# Fitting a helical minibinder to a basic patch on DNA topoisomerase III

A surface crowded with lysine and arginine poses an awkward chemical problem. These side chains are long, flexible and well hydrated, so a binder has to repay the cost of fixing them in place and displacing their water. The site considered here, on DNA topoisomerase III from Bacteroidota, mixes such residues with glutamines and threonines.

The target sequence, possibly a single domain of the enzyme: MKCPKCTSGSIIKGKNSYGCSEWKAGCDMRVPFEFMNKKLTHQQVKRLLEKKATTKLKGFVLEGEKVEGIVKLTNDFQLEFENKTKSQSPVPGKSGKPLCPKCKKGTLIKGKTAYGCSDWKSGCDFRYPFELIKSKANGRPLTKELVLQIISA

The starting minibinder, which meets the site with two helices: SMIKMRIAYLQRKYEKLDEEYDDFLKEDAKNGGKNKKQIEKYEIEMMEIDEEILALEDQLAAQ

Here is the predicted structure of the unmutated complex.
Amino acid sequence: MKCPKCTSGSIIKGKNSYGCSEWKAGCDMRVPFEFMNKKLTHQQVKRLLEKKATTKLKGFVLEGEKVEGIVKLTNDFQLEFENKTKSQSPVPGKSGKPLCPKCKKGTLIKGKTAYGCSDWKSGCDFRYPFELIKSKANGRPLTKELVLQIISA
Amino acid sequence: SMIKMRIAYLQRKYEKLDEEYDDFLKEDAKNGGKNKKQIEKYEIEMMEIDEEILALEDQLAAQ
Repeated sequence: MKCPKCTSGSIIKGKNSYGCSEWKAGCDMRVPFEFMNKKLTHQQVKRLLEKKATTKLKGFVLEGEKVEGIVKLTNDFQLEFENKTKSQSPVPGKSGKPLCPKCKKGTLIKGKTAYGCSDWKSGCDFRYPFELIKSKANGRPLTKELVLQIISA
Repeated sequence: SMIKMRIAYLQRKYEKLDEEYDDFLKEDAKNGGKNKKQIEKYEIEMMEIDEEILALEDQLAAQ
């Protein structure tokens, strides 16, 4: 694969990273095998170097939290991460039920004036009033996704 | 467009497979890294999907 930085060298696989074959001539183009606690495949690195961005990938870790997003190659040929994590939405599509943001054990239940936790009998005192949600929505339509975004913030 | 819809489908399929691959790879590393055949199978399937996405993206850019 042709080096995107110098265009004269080729990208070669080193011990811990991909690098330019023209390193002796001063080209410092390098992509580590592991980025943000995720090992990138050969094809993912190839796409990054050819298109300056990966597709959306999963399994990255940022500040101890699993995140997802796009790895980009800047005009200075440095790796940049565009976070695409919907942090206010714990994978509700897989379980069909959003988890309580306080205890992470119960699910959100809709009360008369507020959301609460299904584990309230076990001691979880999570409560988020509808009026606070309306206030933070700032006139936007109250979709399920927006409500979950507000509650998880 | 039909091309954009196909790309979106393949991207969702790829994202699911990428998550499975990453989970498998990290677990395999904890167990001594001995599942090279299954790792290669993941990587081939992911590569085939991404190559189709790339081809469709080039078609879209040529319009």

Nothing here is measured in a laboratory; structures and binding outcomes alike are computed. Each mutant is built on the best design so far, called the baseline, and compared with it.

## Contacts with the target's Arg47, Lys66 and Thr55

The first mutant carries E57T, in helix 2, where the binder's Glu57 forms a salt bridge with the target's Arg47. After this edit, the binder is predicted to hold the target far more loosely than the baseline does. No reliable bound arrangement emerges. Threonine is short and neutral, so it presumably cannot replace the charge pair.

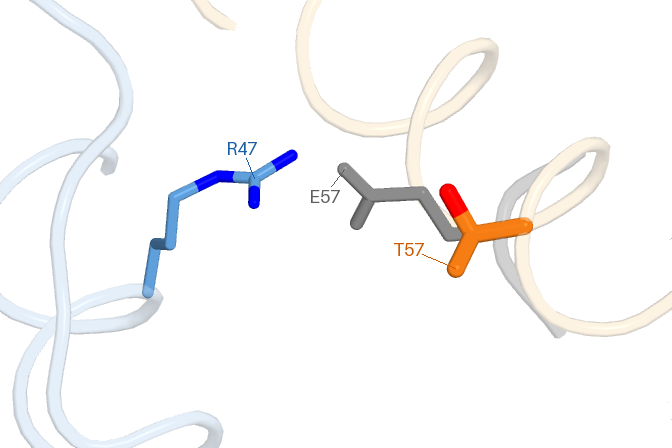
E57T laid onto the baseline pose near target Arg47, with the old side chain gray, the new one orange and target residues blue. The close-ups each come from a single predicted structure, whose polar contacts are dashed; a bond that most other predictions lack is treated as absent in the text.

D23W puts tryptophan in helix 1, replacing an aspartate that pairs with the target's Lys66. The affinity forecast is a steep decline from the baseline. Trp23 finds no lasting contact with the target, so the edit appears to give up a salt bridge for nothing in return.

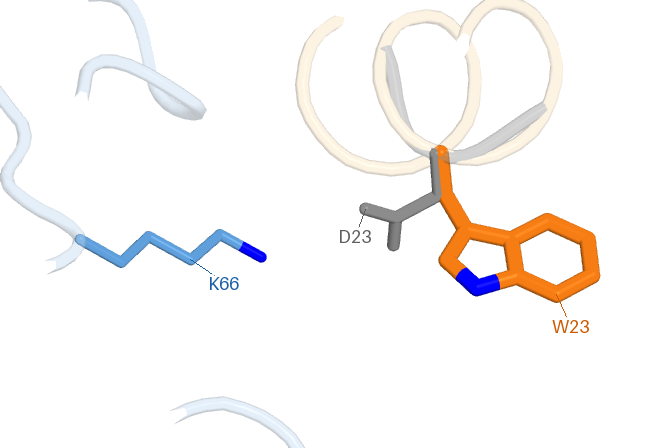
D23W beside the target's Lys66.

Q11D adds an acid earlier in helix 1, where Gln11 rests against the target's Thr55. It makes predicted binding much weaker. The complex is too uncertain to read contacts from. Aspartate is a poor helix former and costly to strip of water, and either could outweigh its attraction to a basic target.

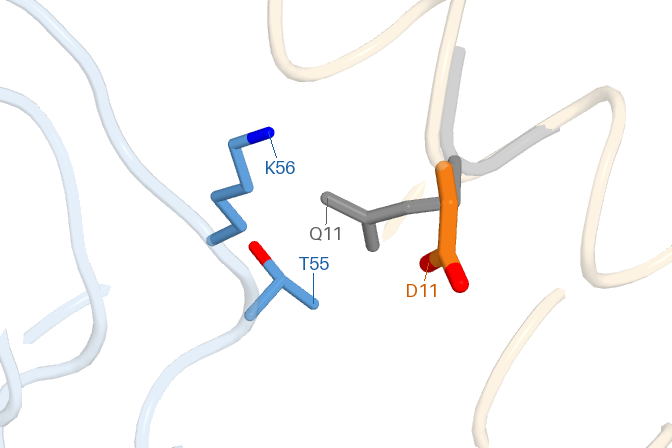
Q11D overlaid on the baseline pose, with target Thr55 and Lys56.

D50N alters a helix 2 aspartate that touches and hydrogen-bonds to the target's Gln43 while pairing with its Arg47. Were the binder to take on this edit, the expected result would be a large loss of binding. The mutant cannot be placed with confidence. Because asparagine keeps nearly the same shape, the missing charge is the likely cause.

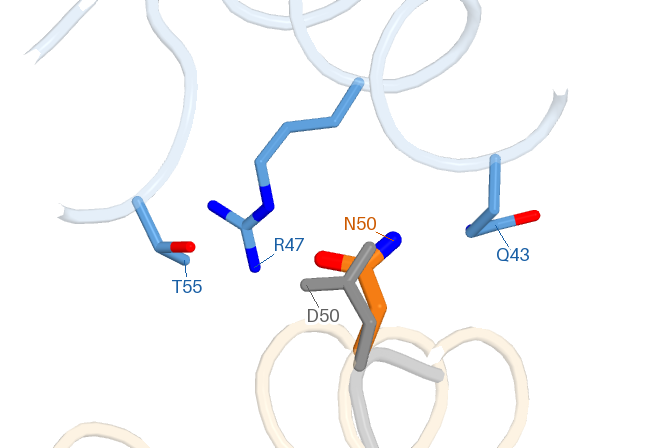
D50N overlaid on the baseline pose, with target Gln43, Arg47 and Thr55.

## The target's helix and the Lys38 loop

L54Y enlarges a helix 2 leucine that lies against the target's Arg47 and Lys51. The modelled grip is much looser than the baseline's. Tyr54 contacts the target's Glu50 and Lys51, hydrogen-bonding to the former, and binder Glu57 gains a salt bridge to Lys51. Meanwhile, binder Leu25 leaves target Lys39, and binder Lys26 loses its hydrogen bonds to the target backbone at Asn37 and Gly59. The ring may shift the whole binder.

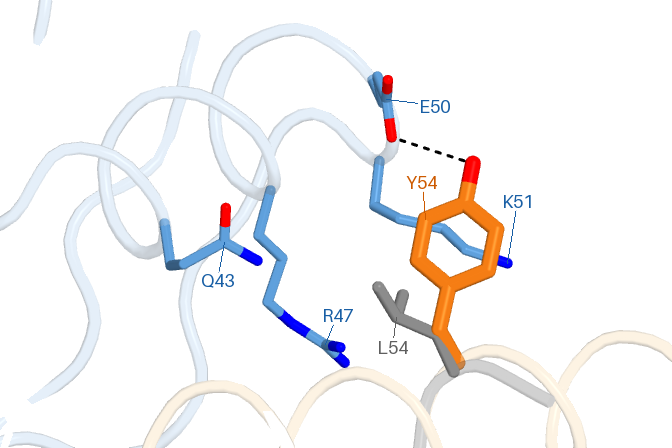
L54Y among the target's Gln43, Arg47, Glu50 and Lys51.

D22E lengthens the helix 1 acid that forms a salt bridge with the target's Lys38. Computed affinity falls far below the baseline, and no dependable pose is found. The charge is unchanged, which suggests that the exact reach of the carboxylate matters here.

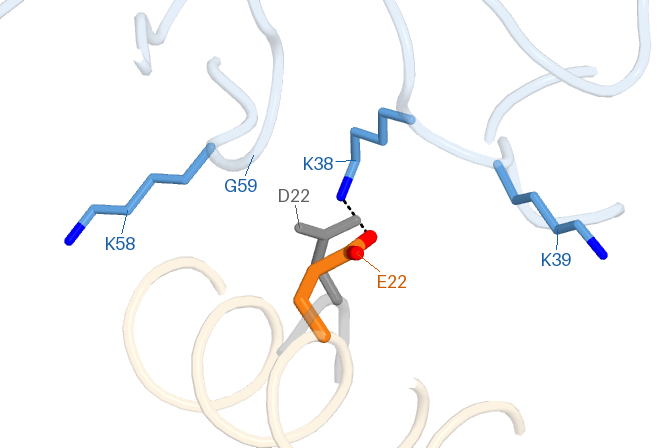
D22E with the target's Lys38, Lys39, Lys58 and Gly59.

D50A trims the binder's Asp50, partner of the target's Gln43 and Arg47, to a methyl side chain. This makes binding much weaker in the prediction, and the binder's placement is unresolved. Alanine suits helices well, but like asparagine it lacks the charge that this position seems to need.

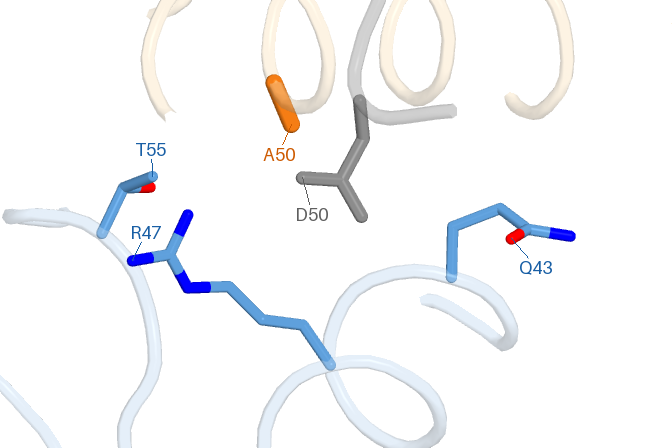
D50A with the target's Gln43, Arg47 and Thr55.

E57M replaces the glutamate paired with the target's Arg47 with a long, flexible, neutral side chain. Adopting it would be expected to cost a great deal of binding. No trustworthy complex results, and length alone is apparently no substitute for the carboxylate.

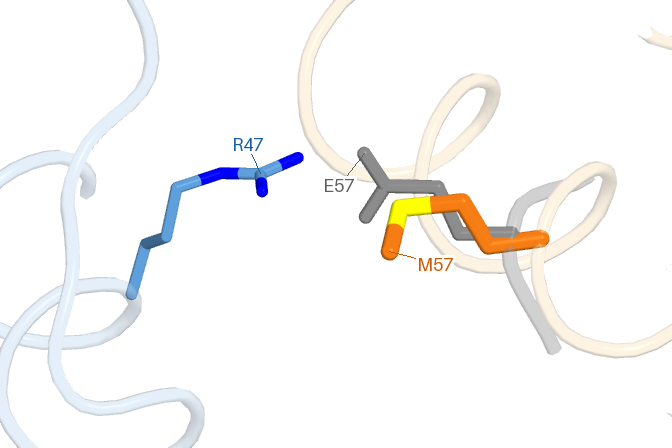
E57M superimposed on the baseline pose beside target Arg47.

## Helix 1 against the target's threonines

Q11I places a branched hydrocarbon where the binder's Gln11 meets the target's Thr55. After this edit, the binder is predicted to hold on more tightly than the baseline does, and Q11I is carried forward. Ile11 has no persistent target contact, so the contacts do not explain the gain. Perhaps a nonpolar residue supports the binder's own packing in a way that glutamine and aspartate do not.

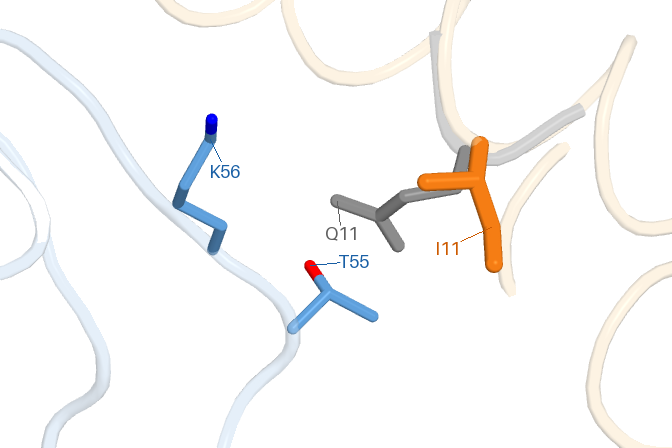
Q11I near the target's Thr55 and Lys56.

On this new baseline, Y21R replaces a helix 1 tyrosine that leans on the target's Thr41. Predicted affinity drops sharply. Arg21 still touches Thr41 and hydrogen-bonds to the backbone of target Lys39, but it sits near the like charge of target Lys38. Binder Lys26 similarly approaches target Lys66, while binder Glu15 and Asp18 lose contact with target Lys56 and Leu57, respectively. Losing the ring and adding positive charge may both contribute.

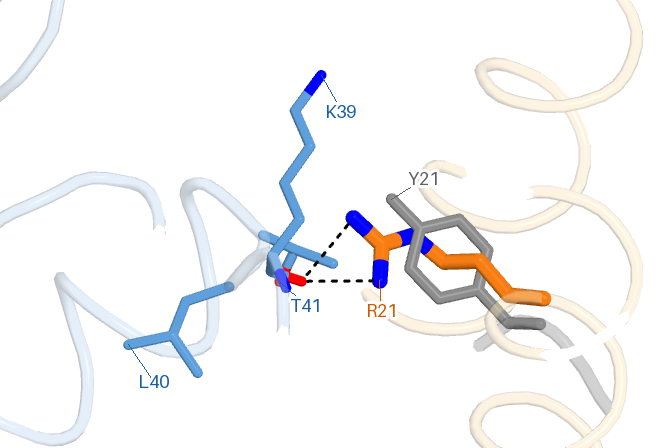
Y21R with the target's Lys39, Leu40 and Thr41.

## Along the target's arginine and lysine side chains

E57M is now made in the Ile11 background, where binder Glu57 still pairs with target Arg47. It makes modelled binding far weaker, again without a well-defined pose. The benefit of Ile11 does not seem to cover the loss of this salt bridge.

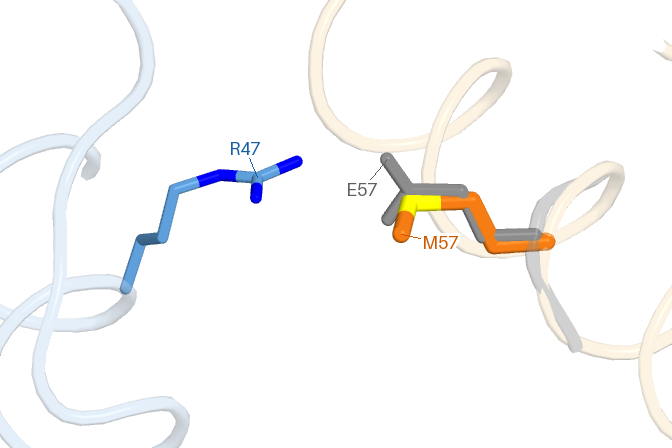
E57M laid onto the pose of the Ile11 baseline, beside target Arg47.

L54F puts an aromatic ring with no hydroxyl where the binder's Leu54 meets the target's Arg47 and Lys51. Were the binder to adopt it, a large loss of binding would be expected. Phe54 lies against target Glu50 and Lys51, leaving Arg47, and binder Glu19 loses its salt bridge to target Lys66. Tyrosine makes the same move away from Arg47, so the ring's size or shape is the likely trouble in both.

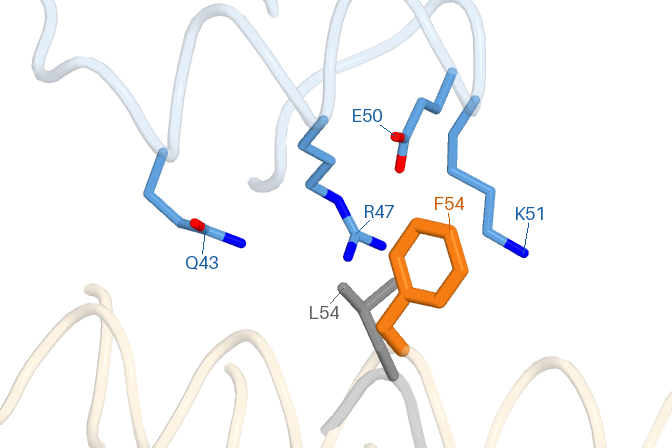
L54F among the target's Gln43, Arg47, Glu50 and Lys51.

D22F exchanges the aspartate paired with the target's Lys38 for a nonpolar ring. The computed hold is much looser than the baseline's. Phe22 settles against target Lys38 and Gly59, but binder Glu19 and Asp23 lose their salt bridges to target Lys66, and binder Leu25 parts from target Lys39. Together with D22E, this suggests a need for both negative charge and a short side chain.

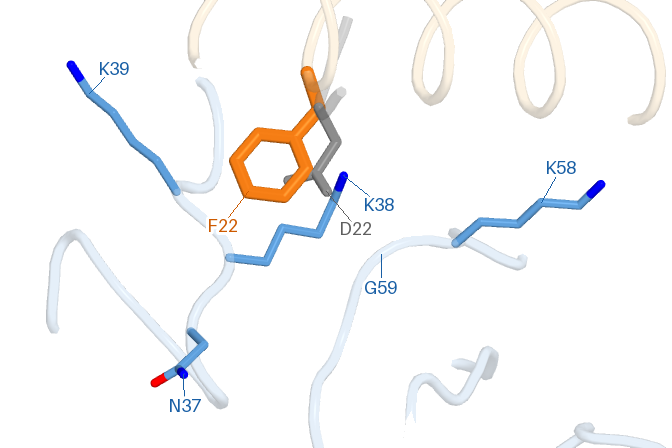
D22F with the target's Asn37, Lys38, Lys39, Lys58 and Gly59.

L25Y introduces a ring late in helix 1, where Leu25 rests on the target's Lys39. The affinity forecast is an improvement over the baseline, and L25Y joins Q11I in the design. Tyr25 keeps the same partner, with no contact changes elsewhere. An aromatic face may suit lysine's long chain and charged tip better than leucine does, though the contacts alone do not establish this.

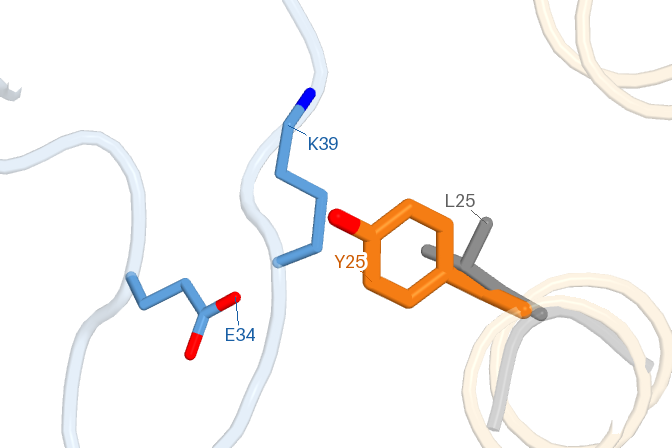
L25Y near the target's Glu34 and Lys39.

## Around the target's Gln43, Arg47 and Thr41

M47G removes the helix 2 side chain that nestles against the target's Gln43. It makes predicted binding much weaker. Gly47 only grazes Gln43, although binder Glu51 now reaches that residue and target Lys46. Binder Glu15 and Asp22 lose their packing against target Lys56 and Gly59, respectively. Glycine probably sacrifices both contact surface and helix stability.

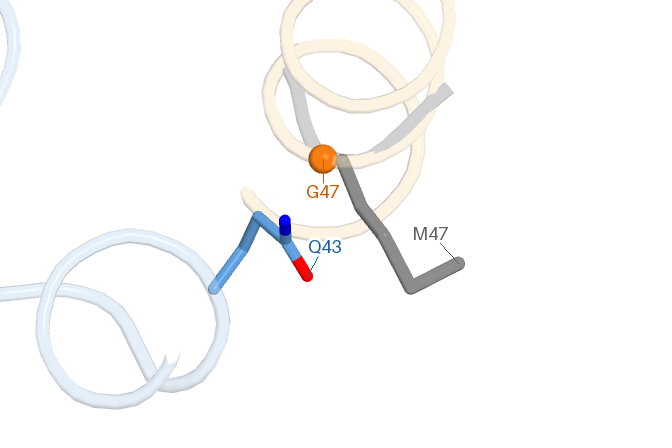
M47G beside the target's Gln43.

E57K reverses the charge of the binder's Glu57, which pairs with the target's Arg47. Taking it on would bring a large predicted loss of binding. Lys57 sits close to Arg47, binder Asp50 lets go of target Gln43, and binder Leu54 leaves target Lys51. Repulsion plausibly compounds the loss of the salt bridge.

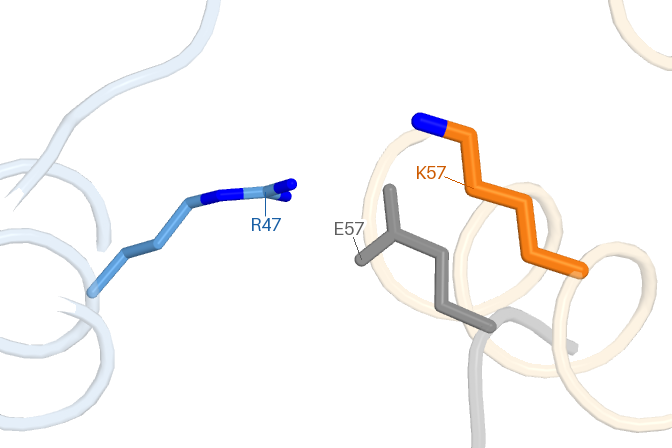
E57K beside the target's Arg47.

E57W offers the target's Arg47 a broad aromatic ring in place of its glutamate partner. The binder is then expected to hold on far more loosely than the baseline does, and its position is uncertain. Tryptophan can stack with arginine, but every replacement tried here points to a need for the negative charge.

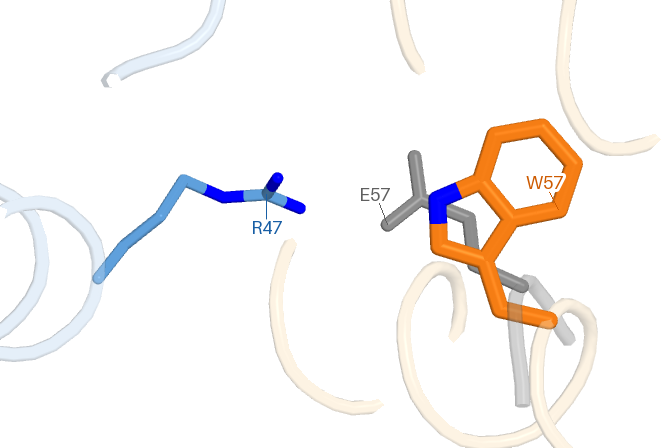
E57W superimposed on the baseline pose beside target Arg47.

Y21K puts lysine where the binder's Tyr21 contacts the target's Thr41. Computed affinity declines steeply from the baseline. Lys21 keeps that contact, and new ones appear elsewhere, including binder Tyr14 with target Gln43. However, binder Asp18 loses its hold on target Leu57 and the Lys58 backbone, and binder Glu19 no longer packs against Lys58. As with arginine, a flexible cation seems a poor substitute for the ring beside a basic loop.

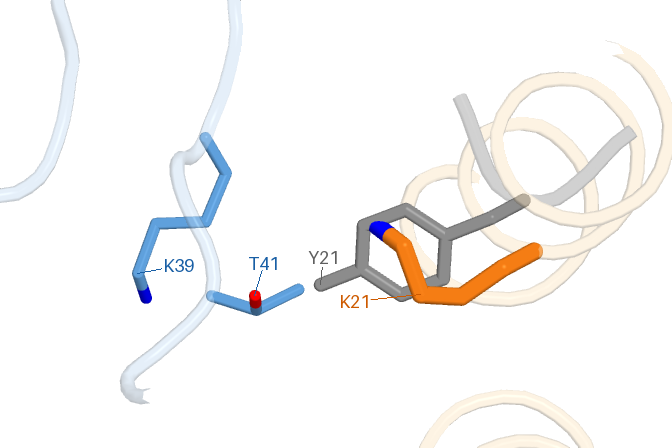
Y21K with the target's Lys39 and Thr41.

## The interface as a whole

The best design carries Q11I and L25Y and is predicted to bind far better than the starting minibinder.

Its sequence: SMIKMRIAYLIRKYEKLDEEYDDFYKEDAKNGGKNKKQIEKYEIEMMEIDEEILALEDQLAAQ

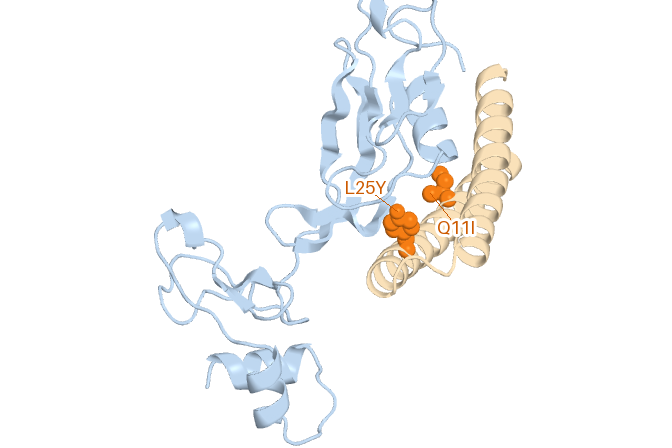
The whole final complex, with the target pale blue, the binder pale orange and the changed side chains, Ile11 and Tyr25, as orange spheres.

The predictions favor a binder that meets this target's positive charges with precisely placed acids. In the confidently modelled final complex, helix 1 pairs Glu15 with target Lys56, Asp18 and Asp22 with Lys38, Glu19 with Lys58, and Asp23 with Lys66. Helix 2 pairs Glu43 with target Lys39, Asp50 and Glu57 with Arg47, and Asp58 with Lys51. The mutants support keeping Asp22, Asp23, Asp50 and Glu57. The other acids are untested, as are binder Tyr14 and Lys26, which hydrogen-bond to target Gln44 and the target backbone, respectively.

Between the charges, the favored binder has Tyr21 on target Thr41, Tyr25 on Lys39, Met47 on Gln43, and Leu54 across Arg47 and Lys51. Isoleucine is preferred at binder position 11, even without a stable target contact. Location matters as much as chemistry, since the same leucine-to-tyrosine edit helps predicted binding at position 25 and harms it at 54.

The predictions argue against removing the tested acids, lengthening Asp22, or giving the binder a cation at position 21 or 57, a ring at 54, glycine at 47 or aspartate at 11. Even on this basic surface, negative charge appears to pay only where it is well placed to meet a partner.